Fitting an antibody to the acidic helices of a DjlA domain protein

A protein surface crowded with glutamate and aspartate is an awkward thing to grip. Its carboxylates are comfortable in water, and a binder that covers them has to repay that lost solvation. The helical site considered here, on a co-chaperone DjlA N-terminal domain-containing protein from Gammaproteobacteria, poses this problem to an antibody Fv. All structures and all gains or losses in binding described here come from computation, and none has been checked by experiment.

Target sequence: MGLFTVSKAPSSSDSFTKQEAFLGIALATSAVDGTIDESEAKGIFAYLLQMRMFDGYTDRQMSDIFKKLVTVLENEGVGGLVAIAKSSLPSEVWETAFACAVDIALADGVIEDSEKALLEELQEVLEVSDEIGAKILEVILIKNSG

Starting antibody: VH: QVQLQESGPGLVKPSETLSLTCTVSGFSVSKYAVHWVRQAPGKGLEWLGVIFVLGTKRYNTPFTSRLTISVDTSKNQFSLKLSSVTAADTAVYYCARDSDYYLDHWGQGTLVTVSS VL: EIVLTQSPDFQSVTPKEKVTITCRASQSVGSLLHWYQQKPDQSPKLLIKHASTLESGIPSRFSGSGSGTDFTLTINSLEAEDAATYYCQQRYYRPWTFGQGTKLEIK

Backbone model:
């Protein structure tokens, strides 16, 4: 099955593909204030396109997914986007999704208060233990200090 | 400066609903989770629950059927409702701001007595 | 649920003495253990975060140590204003429980 989609706003029973859900989680920290601009989204695309799960995806496909996710963001807010995305992710990649969200939020090696609060909530929603969450944060901060 | 202030009725009758507000200033309600903690007279601290910035709520297990935590962003207020109260719910109730997995600022607390 | 057991429950202490309070968790909480001070008729105040990091504005006579299941709060030269009840809290698994408290009184 490709990237999906529905022709209208998703209901609570609609689902994302794994890639859609992952991009939704990745966008969440950048969209904490309710909006995300195009240049932020393109940077996130470049980051995610390096992952094996996005093999064969083009910038055009990522942009199409982004448009779907913006519609969900407008209709359901960031909280709704995260809930739909989590319900669509296999449990074995919940920690992976959290790690990507942390990496994106800390790209410049600095974390804003609103991003800390969202990451804490994402950790809870994605059921990432505080031990694993702390390890992920520490490693990403180390990676980004260079 | 960061401030939190609890308010509500000091006396609630058994079987009724306890309702409290926590008015905050010095930070945005959209940027920090807020916890509720209570302390029965002469006793220790008991964690009640949390509301996170996107509205995710988590409650301590004994309270899941009776406790509701919410936020009104237009008023910079958090709210707690505890239904079907008994004398065991008599306590000082605190709201506290979550920062990086710890509670860095606490309100002054408000005593609620459950009595006929 | 993770139970935090503090020791002692109560201690009467002399100013300038070193005071040690322990907190033992029923299972590992890593370093996600915080200490709060509550003076009489006041709300709790954060002292030590993440087991060993001193909160800004807290006197350097306070220190914390430990990881896993065994944690210690130390007051190296007790002052009269340190008379309070001290609580540990874990943030590892919900519910995020507190210890039962340790009350310090000044002789």
């Amino acid at each position: 099955m490709g990237l999906f989609t529905v022709s209208k706003a998703p209901s609570s029973s609609d689902s994302f593909t794994k890639q859609e859900a992952f991009l939704g989680i990745a966008l969440a920290t950048s969209a904490v204030d309710g909006t995300i601009d195009e240049s932020e989204a393109k940077g996130i695309f470049a980051y995610l396109l390096q992952m094996r799960m996005f093999d064969g995806y083009t910038d055009r496909q990522m942009s199409d997914i982004f448009k779907k996710l913006v519609t969900v963001l407008e209709n359901e807010g960031v909280g709704g986007l995260v809930a739909i995305a989590k319900s669509s992710l296999p449990s074995e990649v919940w920690e992976t999704a959290f790690a990507c969200a942390v990496d994106i939020a800390l790209a410049d090696g600095v974390i804003e208060d609103s991003e800390k609060a969202l990451l804490e909530e994402l950790q809870e929603v994605l059921e990432v233990s505080d031990e694993i969450g702390a390890k992920i944060l520490e490693v990403i901060l180390i990676k980004n200090s260079g | 400066q960061v401030q939190l202030q609890e308010s509500g009725p000091g006396l609630v009758k058994p079987s009724e609903t306890l309702s409290l507000t926590c008015t905050v200033s010095g930070f945005s309600v959209s940027k920090y989770a807020v916890h509720w903690v209570r302390q029965a007279p002469g006793k220790g601290l008991e964690w009640l629950g949390v509301i996170f910035v996107l509205g995710t709520k988590r409650y301590n297990t004994p309270f899941t059927s009776r406790l509701t935590i919410s936020v009104d962003t237009s008023k910079n207020q958090f709210s707690l409702k505890l239904s079907s109260v008994t004398a065991a719910d008599t306590a000082v109730y605190y709201c506290a701001r979550d920062s990086d997995y710890y509670l860095d600022h606490w309100g002054q607390g408000t005593l609620v007595t459950v009595s006929s | 649920e993770i139970v935090l057991t503090q020791s002692p429950d109560f201690q009467s202490v002399t100013p300038k003495e070193k005071v040690t309070i322990t907190c033992r968790a029923s299972q590992s909480v890593g370093s996600l253990l915080h200490w709060y001070q509550q003076k009489p008729d006041q709300s709790p105040k954060l002292l030590i975060k993440h087991a060993s990091t001193l909160e800004s504005g807290i006197p350097s006579r306070f220190s914390g140590s430990g990881s896993g299941t065994d944690f210690t709060l130390t007051i190296n030269s007790l002052e009269a204003e340190d008379a309070a009840t001290y609580y540990c809290q874990q943030r590892y698994y919900r519910p995020w429980t507190f210890g039962q408290g340790t009350k310090l009184e000044i002789k």

Residues are numbered sequentially along each chain, not by an antibody scheme, and antibody residues are marked heavy or light. Each mutant is made from the best design so far, the incumbent, and compared with it.

What does heavy T56→H, in CDR-H2, do to binding? The mutant is predicted to bind more weakly. The threonine hydrogen-bonds to target E121 through both backbone and side chain, and lies against target E121 and V125. Histidine yields no reliable bound structure, so its contacts are unknown, but a bulky ring probably cannot put a donor where the small hydroxyl sits. Threonine stays.

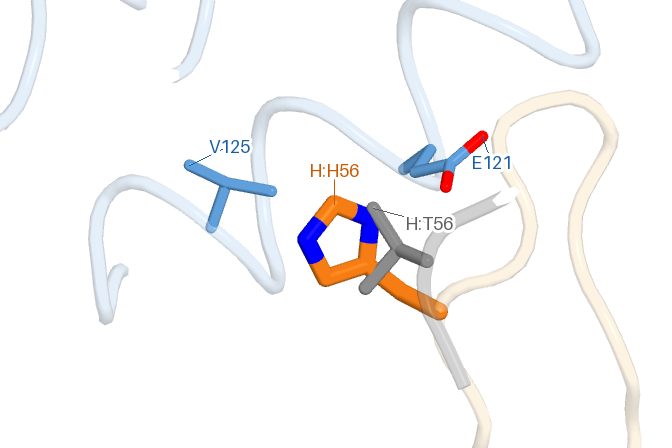
Heavy T56→H is shown beside target E121 and V125, with the old side chain in gray, the new one in orange and target residues in blue. Only one of the repeated predictions is pictured each time, with dashes for its possible hydrogen bonds; the description keeps to bonds found in a majority of the models.

How does heavy F52→Y, in the same loop, compare with the starting design? It is predicted to bind worse and is set aside. The phenylalanine ring rests on target E120, E121 and E124, whose side chains offer methylene groups as well as charges. Tyrosine adds only a hydroxyl, and with the mutant's placement uncertain, the contacts do not explain the loss.

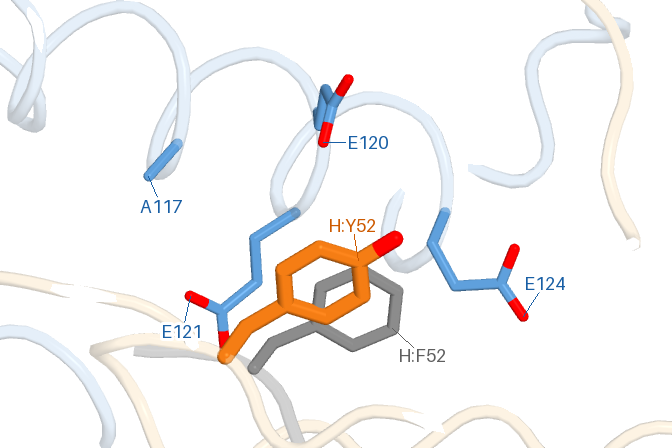
Heavy F52→Y is shown with target A117, E120, E121 and E124.

What follows from heavy S99→L, in CDR-H3? This mutant is predicted to bind far more tightly and becomes the incumbent. Serine has no lasting contact with the target, whereas leucine reaches target D113 and packs against it. The longer side chain probably fills space left open at the interface, a reminder that even a charged residue has surface for a nonpolar neighbor to cover.

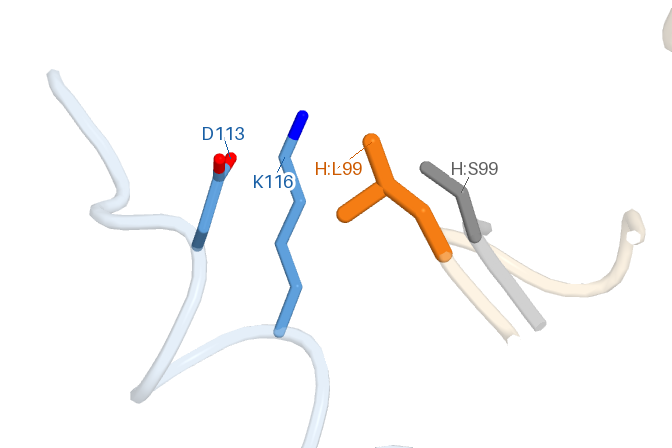
Heavy S99→L appears near target D113 and K116.

Does it matter if a CDR-H2 leucine becomes its isomer, as in heavy L54→I? Yes, the mutant is predicted to bind far worse, and leucine is retained. It nestles against target V78, G79, L118 and E121 while its backbone hydrogen-bonds to that glutamate. The isoleucine version cannot be placed with confidence. Branching closer to the backbone may spoil the fit to this largely nonpolar patch and disturb the hydrogen bond too.

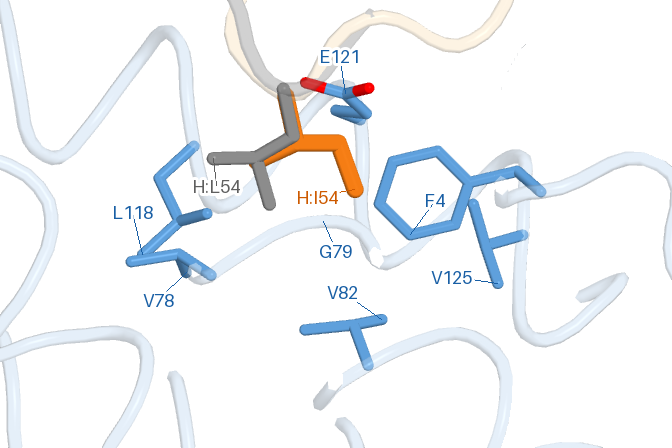
Heavy L54→I is laid onto the earlier design's pose, among target F4, V78, G79, V82, L118, E121 and V125.

What is the effect of reversing a CDR-H3 charge with heavy D100→K? The antibody is predicted to bind much more weakly, so the aspartate remains. In the incumbent it lies against target K116. No dependable pose emerges for the mutant, but repulsion between two lysines is a likely cause. On a mostly acidic surface, the nearest neighbor can still be positive.

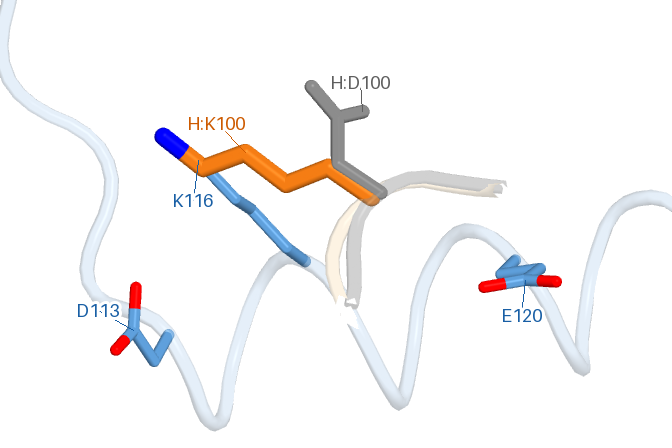
Heavy D100→K is overlaid on the earlier design's pose with target D113, K116 and E120.

How does heavy Y32→D, in CDR-H1, fare? It is predicted to bind far worse and is dropped. Tyrosine both covers target D113 and hydrogen-bonds to it. The mutant's binding geometry is unresolved, but aspartate would plausibly give up both interactions and bring one carboxylate toward another.

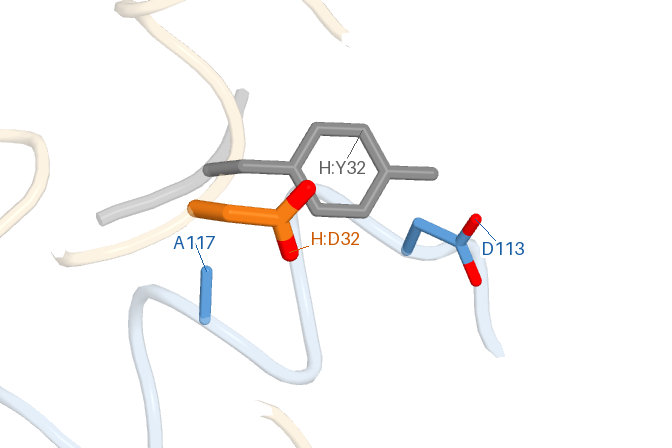
Heavy Y32→D is drawn with target D113 and A117.

What happens when heavy F52→P is paired with light Y92→F, in CDR-L3? The double mutant is predicted to bind far more weakly, and neither mutation is kept. Proline removes the ring lying across target E120, E121 and E124 and constrains the backbone. Light Y92 touches target D130 and E131 and hydrogen-bonds to the latter, which a phenylalanine side chain cannot do. Either change could be costly, and there is no trustworthy structure or single mutant to separate them.

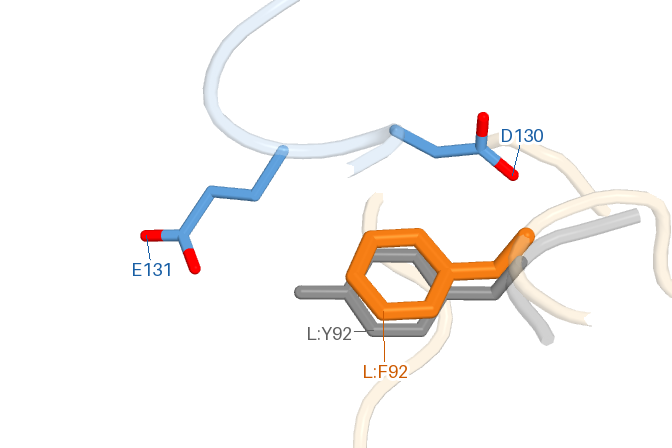
Light Y92→F is laid onto the earlier design's pose beside target D130 and E131.

Where does heavy V53→N, in CDR-H2, leave the design? This mutant is predicted to bind much worse, and the incumbent stands. Valine sits against target A117, with its backbone hydrogen-bonded to target E121. Modelling gives no settled arrangement for asparagine, though a polar amide would presumably lose water beside the alanine's methyl group without finding a partner there.

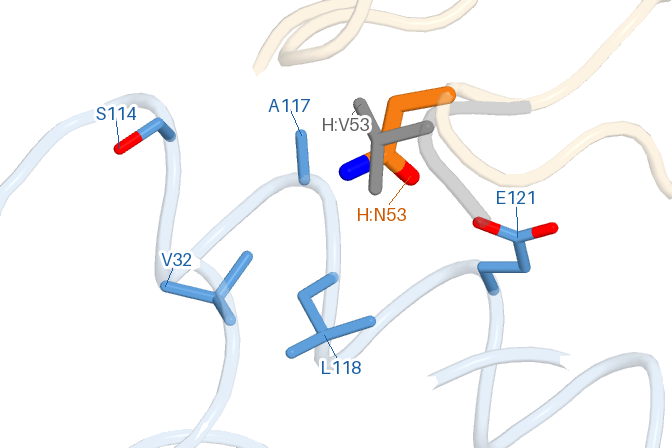
Heavy V53→N is shown among target V32, S114, A117, L118 and E121.

And what of heavy V53→I at the same position? It is predicted to bind better and joins heavy L99 in a new incumbent. Isoleucine preserves the contact with target A117 and the backbone bond to target E121, and it also reaches target L118. Elsewhere, heavy D100 loses its contact with target K116. Taken with the asparagine result, this suggests a nonpolar niche with room for another carbon.

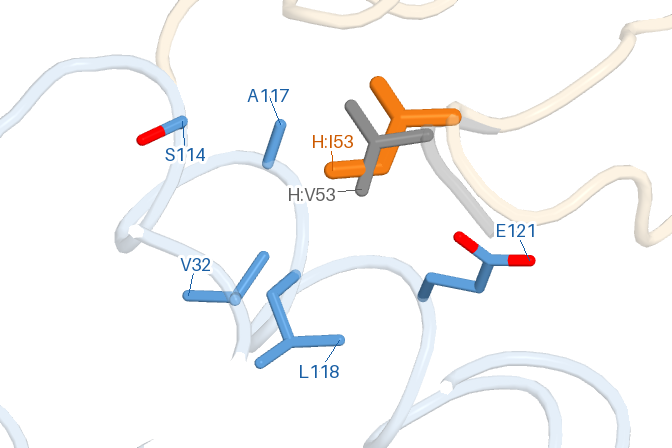
Heavy V53→I is shown among target V32, S114, A117, L118 and E121.

What comes of adding a positive charge to CDR-H2 with heavy G55→R? The mutant is predicted to bind more weakly and is not carried forward. Glycine only grazes target E121. Arginine hydrogen-bonds to that residue through the backbone but forms no salt bridge, and light Y92 loses contact with target D130. The long side chain may earn too little to offset that loss, or the loss of glycine's flexibility.

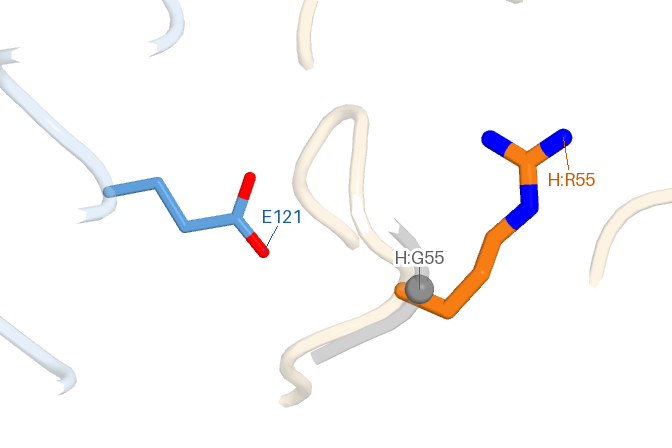
Heavy G55→R appears next to target E121.

How do heavy F52→H and heavy Y101→N, in CDR-H3, perform together? This mutant is predicted to bind far worse, leaving the incumbent unchanged. Heavy F52 covers target E120, E121 and E124, while heavy Y101 lies against target E120 and Q123 and hydrogen-bonds to the glutamine. Both replacements are smaller and more polar, so lost packing is a reasonable guess, but no convincing complex is obtained and neither mutation can be blamed alone.

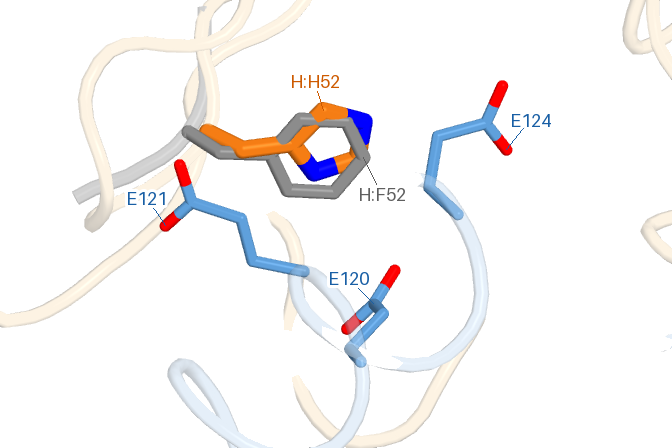
Heavy F52→H is overlaid on the earlier design's pose with target E120, E121 and E124.

What does heavy Y101→A do by itself? The mutant is predicted to bind about as well as the incumbent, which keeps its tyrosine. The ring's packing and the hydrogen bond to target Q123 disappear. In exchange, alanine makes a backbone hydrogen bond to target E120, and heavy D100 regains contact with target K116. These changes may roughly cancel, so the ring appears dispensable.

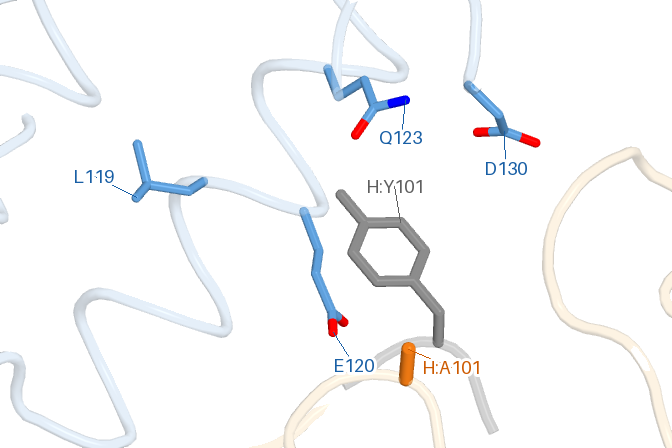
Heavy Y101→A is drawn with target L119, E120, Q123 and D130.

What is the result of combining heavy A33→I, in CDR-H1, with heavy G55→N? The antibody is predicted to bind more tightly, and both mutations enter the incumbent. Alanine makes no consistent contact, but isoleucine presses against target A117 and E120. Asparagine merely brushes target E121, as glycine does, and light Y92 loses contact with target D130. The new packing is a plausible source of the gain, although neither mutation is tested alone.

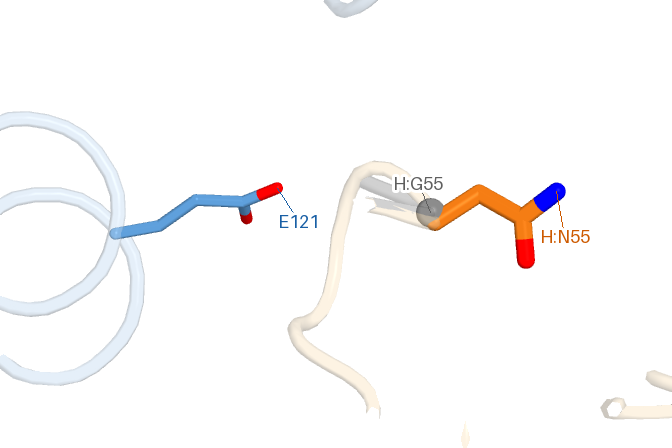
Heavy G55→N appears next to target E121.

How does heavy F52→Y behave in this updated background? It is predicted to bind about equally well, and phenylalanine stays. Tyrosine rests on the same target residues, E120, E121 and E124, and its hydroxyl adds no hydrogen bond to them. The contacts do not show why the earlier penalty is absent, but the comparison suggests that a mutation's effect depends on the rest of the design.

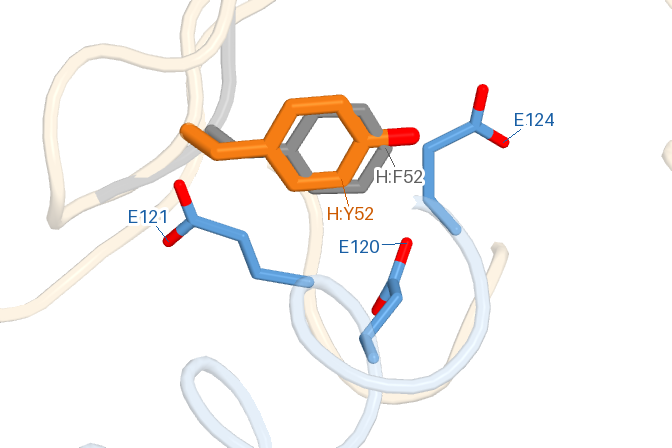
Heavy F52→Y is shown with target E120, E121 and E124.

What happens with heavy N55→K and heavy Y101→D together? The mutant is predicted to bind far more weakly and is discarded. The antibody shifts on the target, and neither new residue holds a contact. Gone are asparagine's slight touch on target E121 and tyrosine's interactions with target E120 and Q123. Since alanine is tolerated at heavy 101 in the preceding incumbent, repulsion between aspartate and target E120 seems a likelier cause than loss of the ring, though the lysine may also contribute.

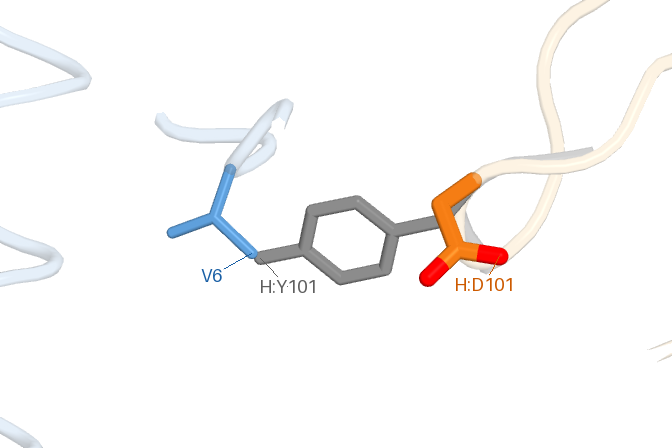
Heavy Y101→D is shown with target V6, with the old binder laid onto the new pose.

The best design overall carries heavy A33→I, V53→I, G55→N and S99→L, with the light chain unchanged. It is predicted to bind far better than the starting antibody, and its interface is modelled with confidence.

Final antibody: VH: QVQLQESGPGLVKPSETLSLTCTVSGFSVSKYIVHWVRQAPGKGLEWLGVIFILNTKRYNTPFTSRLTISVDTSKNQFSLKLSSVTAADTAVYYCARDLDYYLDHWGQGTLVTVSS VL: EIVLTQSPDFQSVTPKEKVTITCRASQSVGSLLHWYQQKPDQSPKLLIKHASTLESGIPSRFSGSGSGTDFTLTINSLEAEDAATYYCQQRYYRPWTFGQGTKLEIK

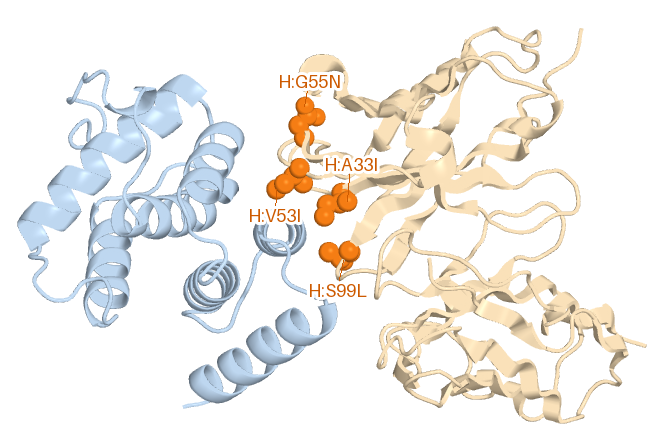
The whole final complex is shown with the target in pale blue, the binder in pale orange and the side chains that differ from the start as orange spheres.

Against this target, the predictions favor added aliphatic packing around a set of well-placed polar contacts. Leucine at heavy 99 covers target D113, and isoleucine at heavy 53 spans target A117 and L118. Isoleucine at heavy 33 reaches target A117 and E120, though its support comes only in combination with asparagine at heavy 55. Shape matters as well as hydrophobicity: heavy 54 favors leucine over isoleucine at the patch around target V78, V82 and L118. Heavy 52 is best kept as phenylalanine across the glutamates, with tyrosine tolerated in the final background.

Among polar contacts, the predictions favor threonine at heavy 56, which joins the CDR-H2 backbone in binding target E121, tyrosine at heavy 32 for target D113, and aspartate at heavy 100, which forms a salt bridge to target K116 in the final model. Heavy R58 and light R94 pair with target E124, and light R91 with target E120, although no mutant tests these arginines. The changes to avoid are a polar amide at heavy 53, a bulky ring at heavy 56, long positive side chains at heavy 55, and new charges that face their own kind, as with aspartate at heavy 32, lysine at heavy 100 and possibly aspartate at heavy 101.